# Fitting a nanobody to a PaaI family thioesterase

This site on a PaaI family thioesterase poses a problem of mixed chemistry. Leucines lie among charged and polar groups across helices, strands and loops, so a binder must cover greasy surface without stranding groups that prefer water. The binder here is a 116-residue nanobody.

Target sequence: MKETNSSILKLVGNDHFSTYCHIELLDVSPGYAKARMLISNEHLNGFGTVHGGAIFTLADFVFGSASTAHGRIAVAINCSIAYLKAAKQGYLTAEAKEIYIGYKLATYIVTITNEENEPIATFQGTAYRKGEKIEELIA

Starting nanobody: QVQLVESGGGLVRTGGSLRLSCAASGSTSYLQSMKWYRQAPGLQREWIATIYLNGIVNYASSVEGRFTGSRENEETVYLYLNNLEPEDTAVYYCEVYNLRSKEFYWGQGTQVTVSS

Co-folded model of the target and the binder:
């Protein structure tokens, strides 16, 4: 139990795009992940609200973390997002939950909330589960 | 159980420089990014920088170009404060999140005072 997440920690430590977006992992286990993103000026669109692409990136990060936490390499094959409420500042929190896992496919729902627990976005993603293990990727 | 100790604060003149350090000890195998904050008297705590495990550093716009963060290893980070102004006077704190305990840990802070 102590060492189950060390491989995922190394993987997220090498993820340049999520760190560029100020994303921080808060929890990860097989089929589950939680992260937060500190909103900064770099996230804002021309209207002064958080860019939909930044929100997508946060959702994708927890989706990827939850799926790879099973120990097999998993890659996204389909993702969709609905944007529910604008955000401007503070932390956004994303939580991925597994709704289906099979031998080759797994599907996740992600919810993103602000500091008031109001829904900002909802996301669904499907990952293709490869035969290779995460340790083979992080030599 | 993670303990954080900030050091390197002090009194410095306008235009001067300081190096702050933050050292974590205890159960450090599951630490994530380490953050720097500051708090001036009467104000809210302000985020300054986030130093990620991969060495990437994100800065608040108020300090970008003047402050530089770096990571020595998983337990120790630095914040180089350059071209200091009186407005930079504050207690500087570091924070870390531990994925195992699922708790945030804070240091006690180190005082930086910038005189005219």
């Amino acid at each position: 139990m102590k060492e189950t997440n060390s491989s995922i920690l190394k993987l997220v430590g090498n993820d340049h795009f999520s760190t560029y977006c100020h994303i921080e992992l808060l929890d990860v286990s097989p089929g589950y992940a939680k992260a937060r993103m500190l909103i900064s000026n770099e996230h804002l669109n021309g209207f002064g609200t958080v860019h939909g692409g930044a929100i997508f990136t946060l959702a994708d990060f927890v989706f990827g973390s939850a799926s790879t936490a099973h120990g097999r390499i998993a890659v996204a094959i389909n993702c969709s997002i609905a944007y529910l409420k604008a955000a401007k500042q503070g932390y956004l929190t994303a939580e991925a939950k597994e709704i289906y896992i099979g031998y080759k496919l797994a599907t996740y729902i992600v919810t993103i909330t602000n500091e008031e627990n109001e829904p900002i976005a909802t996301f669904q993603g499907t990952a293709y589960r490869k035969g290779e293990k995460i340790e083979e990727l992080i030599a | 159980q993670v303990q954080l100790v900030e050091s390197g604060g002090g009194l410095v003149r306008t235009g001067g420089s300081l190096r702050l350090s933050c050292a974590a000890s205890g159960s450090t195998s599951y630490l994530q990014s380490m953050k720097w904050y500051r708090q001036a008297p009467g104000l809210q705590r302000e985020w300054i920088a986030t130093i990620y495990l991969n060495g990437i550093v994100n800065y608040a716009s108020s300090v970008e170009g003047r402050f530089t963060g770096s990571r020595e290893n998983e337990e120790t980070v630095y914040l180089y404060l350059n071209n200091l102004e009186p407005e930079d006077t504050a207690v500087y704190y570091c924070e870390v999140y531990n994925l195992r305990s699922k708790e945030f840990y804070w240091g006690q802070g180190t005082q930086v005072t910038v005189s005219s």

Every structure and outcome here comes from a model's prediction, not from an experiment. Numbering runs sequentially along each chain and follows no antibody scheme. Residues belong to the binder unless marked as the target's, and each variant is compared with its parent, the best design so far.

## CDR3 and CDR2 side chains

If I introduce F104Y, does predicted binding go down?

Result: No, it holds steady, and F104 stays. This CDR3 phenylalanine rests against target R36. Tyrosine forms a hydrogen bond there instead, which may only repay the cost of taking its hydroxyl out of water.

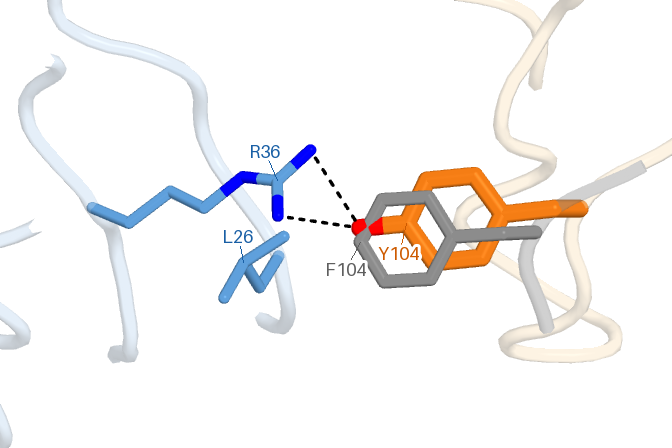
F104Y near target L26 and R36, with the old side chain gray, the new one orange and target residues blue. Only one of the repeated predictions is pictured each time, with dashes for its possible hydrogen bonds; the discussion ignores those that don't recur across predictions.

Does Y52S make the nanobody bind better in the model?

Result: No, predicted binding stays about the same, so Y52 remains. In CDR2, tyrosine touches target T19 and H22, whereas serine reaches only T19. Binder T50 picks up contact and a hydrogen bond with target H22, perhaps compensating.

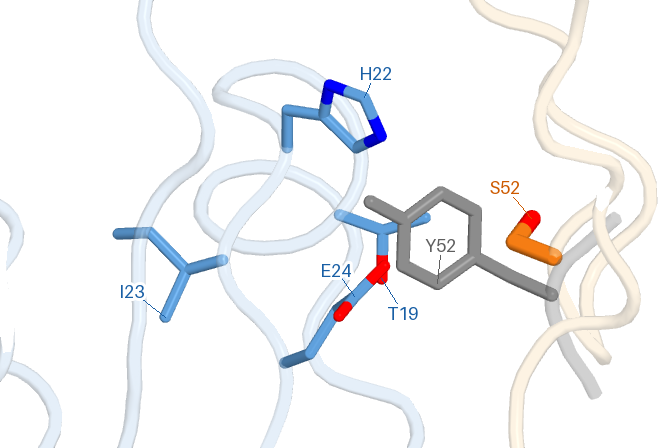
Y52S with target T19, H22, I23 and E24.

Is L99F harmful or helpful?

Result: Neither, the prediction suggests, and L99 stays. Both side chains meet target L9, L25 and L26 from CDR3. The ring finds no new partner in this greasy patch, and binder Y30 loses touch with target L9.

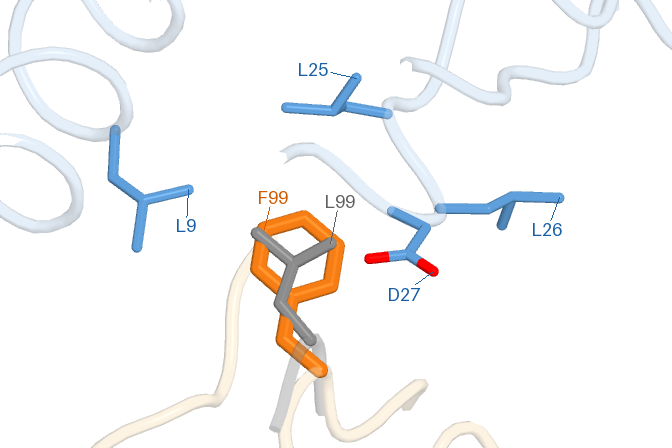
L99F with target L9, L25, L26 and D27.

Would F104I make predicted binding worse or better?

Result: Neither, and the parent stands. Isoleucine gives up the ring's contact with target R36 and finds no lasting replacement. New hydrogen bonds, from Q32 to the target L25 backbone and from N58 to target H22, may offset the loss.

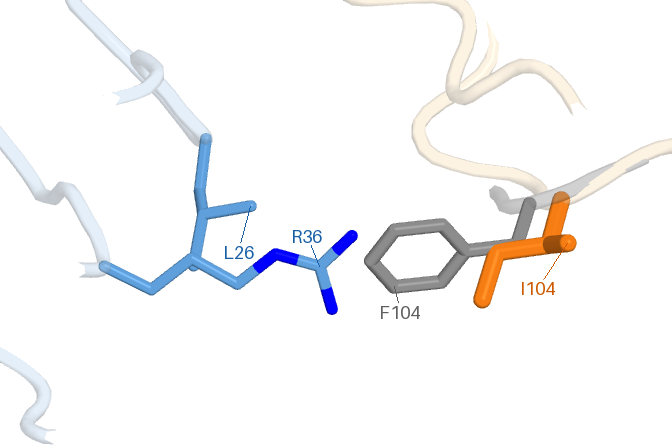
F104I with target L26 and R36.

## CDR2 around target T19

Does I56R do anything to binding at all?

Result: Yes, it greatly strengthens predicted binding, and R56 is carried forward. Isoleucine lies against target H16 and T19, while arginine lies against target T19 and Y20. Its length and flat, charged tip may suit the tyrosine ring, though this exchange alone does not clearly explain so large a gain.

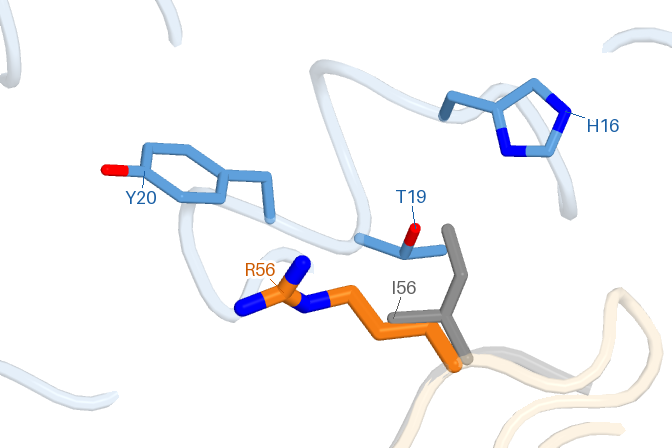
I56R with target H16, T19 and Y20.

What happens to binding if I introduce Y52W?

Result: Predicted binding increases, and W52 joins R56. In the parent, Y52 touches target T19 and E24 and hydrogen-bonds to the target I23 backbone. Tryptophan drops that bond but spans target T19, H22 and E24, so broader coverage may help. Other contacts shift too, with Q32 gaining a bond to the target L25 backbone and N54 losing one to that of target N14.

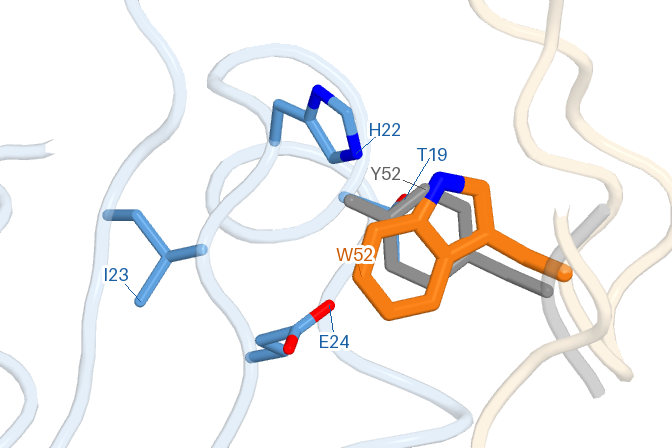
Y52W with target T19, H22, I23 and E24.

## The target strand and neighboring helix

If I introduce Y97S, does predicted binding go down?

Result: Yes, it drops sharply, so Y97 stays. This CDR3 tyrosine leans on target L26 and hydrogen-bonds to its backbone. Serine bonds to target E24 instead, which apparently cannot replace a large ring that both covers leucine and reaches the main chain.

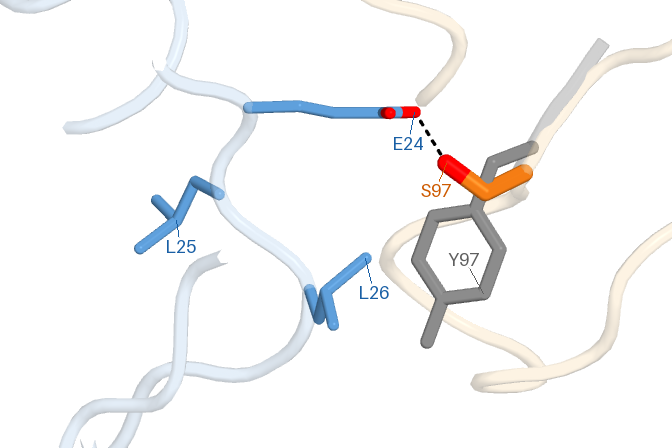
Y97S with target E24, L25 and L26.

Does Q32I make the nanobody bind better in the model?

Result: Yes, predicted binding goes up, and I32 enters the parent. In CDR1, glutamine contacts target L9, E24 and L25, bonding to the last one's backbone. Isoleucine instead settles against target K10 and G13, while its own backbone bonds to target N14. Binder L53 also gains contacts with target K10 and N14, suggesting that both loops sit more snugly on the helix.

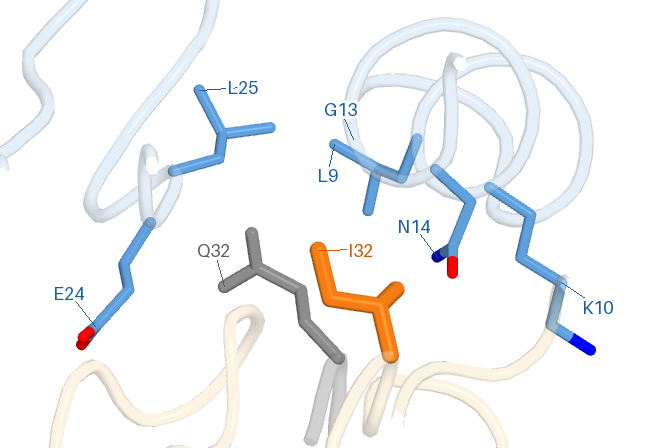
Q32I with target L9, K10, G13, N14, E24 and L25.

## CDR1 and CDR2 along the helical surface

Is N58Q harmful or helpful?

Result: Very harmful, by the prediction, and N58 stays. Asparagine touches target H22 and bonds to the target T19 backbone. Glutamine keeps both and adds a bond to the target Y20 backbone, but I32 trades target K10 and G13 for L9. The extra methylene may disturb the wider fit, despite a new salt bridge between E95 and target R36.

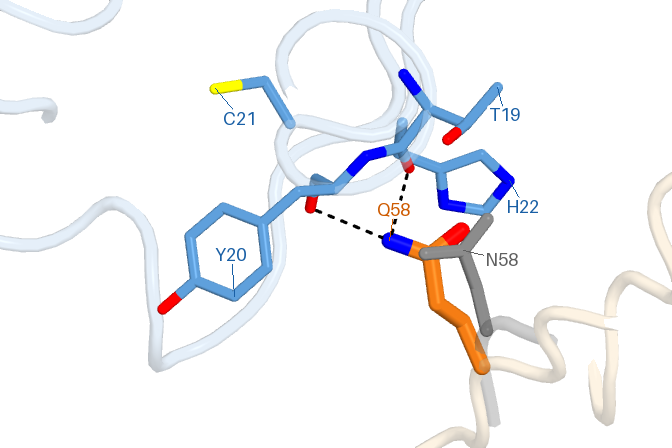
N58Q with target T19, Y20, C21 and H22.

Would I32S make predicted binding worse or better?

Result: Worse, so I32 remains. Serine only grazes target N14, losing isoleucine's backbone bond to it and the contacts with target K10 and G13. A small polar group probably fills this space poorly.

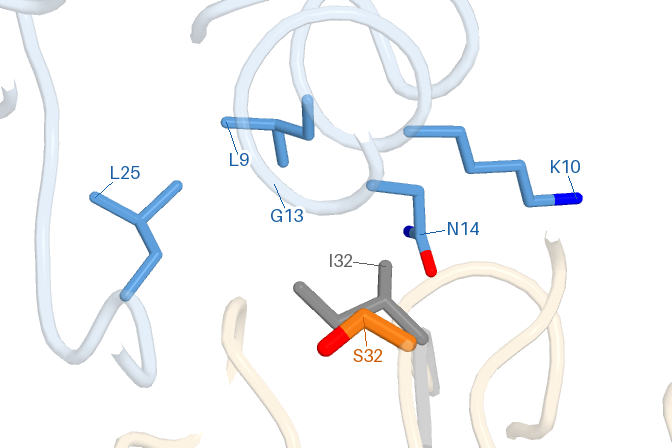
I32S with target L9, K10, G13, N14 and L25.

Does L53Y do anything to binding at all?

Result: Not really; it is predicted to be neutral, and L53 stays. Either residue touches target K10 and bonds through its backbone to target N14, so the ring seems to add nothing.

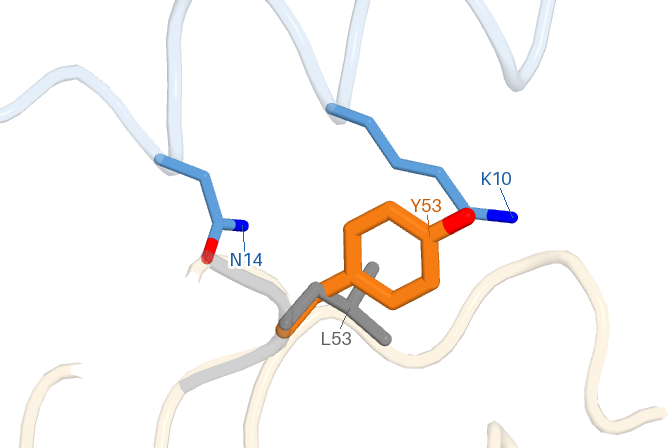
L53Y with target K10 and N14.

What happens to binding if I introduce S29T?

Result: Predicted binding stays put, as does the parent. Serine and threonine both merely brush target S6 and K10, probably leaving the added methyl little to cover.

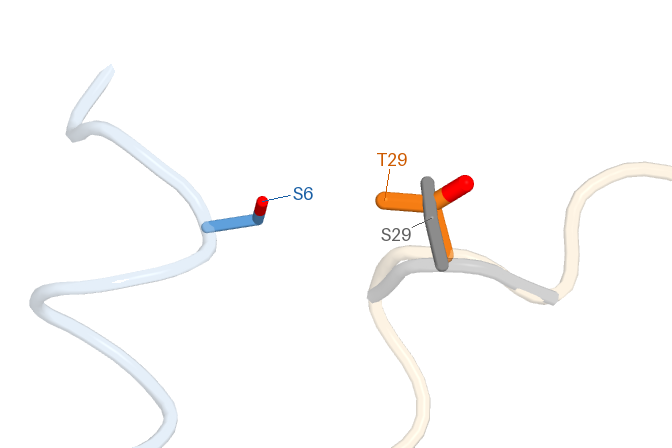
S29T with target S6.

If I introduce I32G, does predicted binding go down?

Result: Yes, it drops steeply, and I32 is retained. Glycine keeps none of isoleucine's hold on target K10, G13 and N14, and binder L53, N54 and R100 lose contacts too. An empty space and a more flexible loop could explain the large loss.

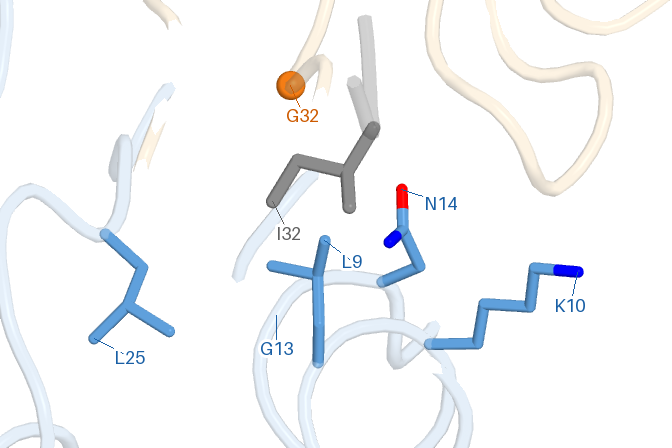
I32G with target L9, K10, G13, N14 and L25.

## CDR3 rings near target L26

Does F104W make the nanobody bind better in the model?

Result: No, predicted binding is about the same, and F104 stays. Tryptophan keeps the contact with target R36 and also reaches target L26, without evident benefit.

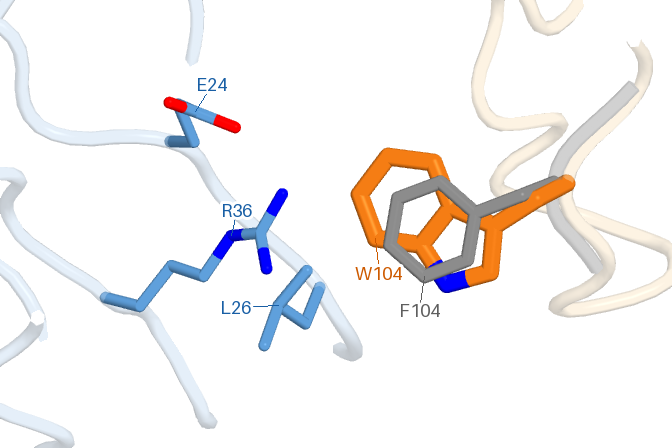
F104W with target E24, L26 and R36.

Is Y97W harmful or helpful?

Result: Neither, as far as the model shows, so Y97 remains. Like tyrosine, tryptophan covers target L26 and hydrogen-bonds to its backbone. Either large ring with a donor group appears sufficient.

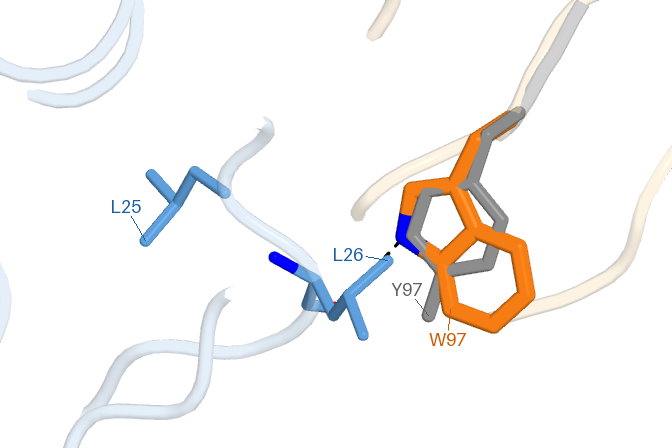
Y97W with target L25 and L26.

## The whole interface

The best design carries Q32I, Y52W and I56R. It is predicted to bind far better than the starting nanobody, and its interface is modelled with confidence.

Final nanobody: QVQLVESGGGLVRTGGSLRLSCAASGSTSYLISMKWYRQAPGLQREWIATIWLNGRVNYASSVEGRFTGSRENEETVYLYLNNLEPEDTAVYYCEVYNLRSKEFYWGQGTQVTVSS

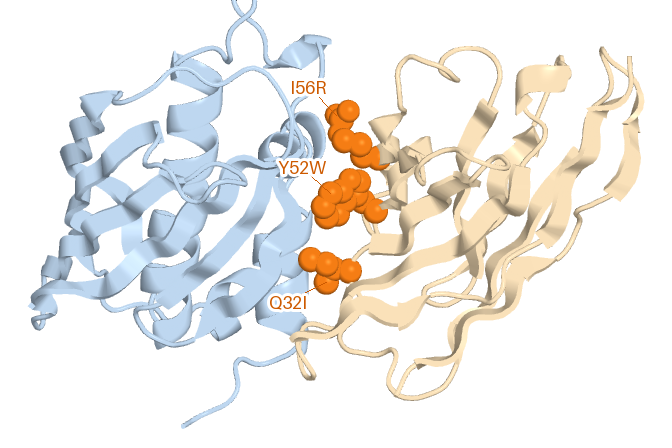
The final complex, with the target pale blue, the binder pale orange and the side chains changed by Q32I, Y52W and I56R as orange spheres.

The predictions favor arginine at 56 beside target T19 and Y20, tryptophan at 52 across target T19 and H22 to E24, and nonpolar isoleucine at 32 against target K10 and G13. They also favor asparagine at 58 and, at 97, a large ring able to bond to the target L26 backbone. The modelled salt bridges from K35, E74, R100 and K102 remain untested, while the changes tried at 29, 53, 99 and 104 make little difference.

The predictions argue against serine or glycine at 32, serine at 97 and glutamine at 58. A new hydrogen bond is not enough to justify a change that costs close contact with the target's helix or strand.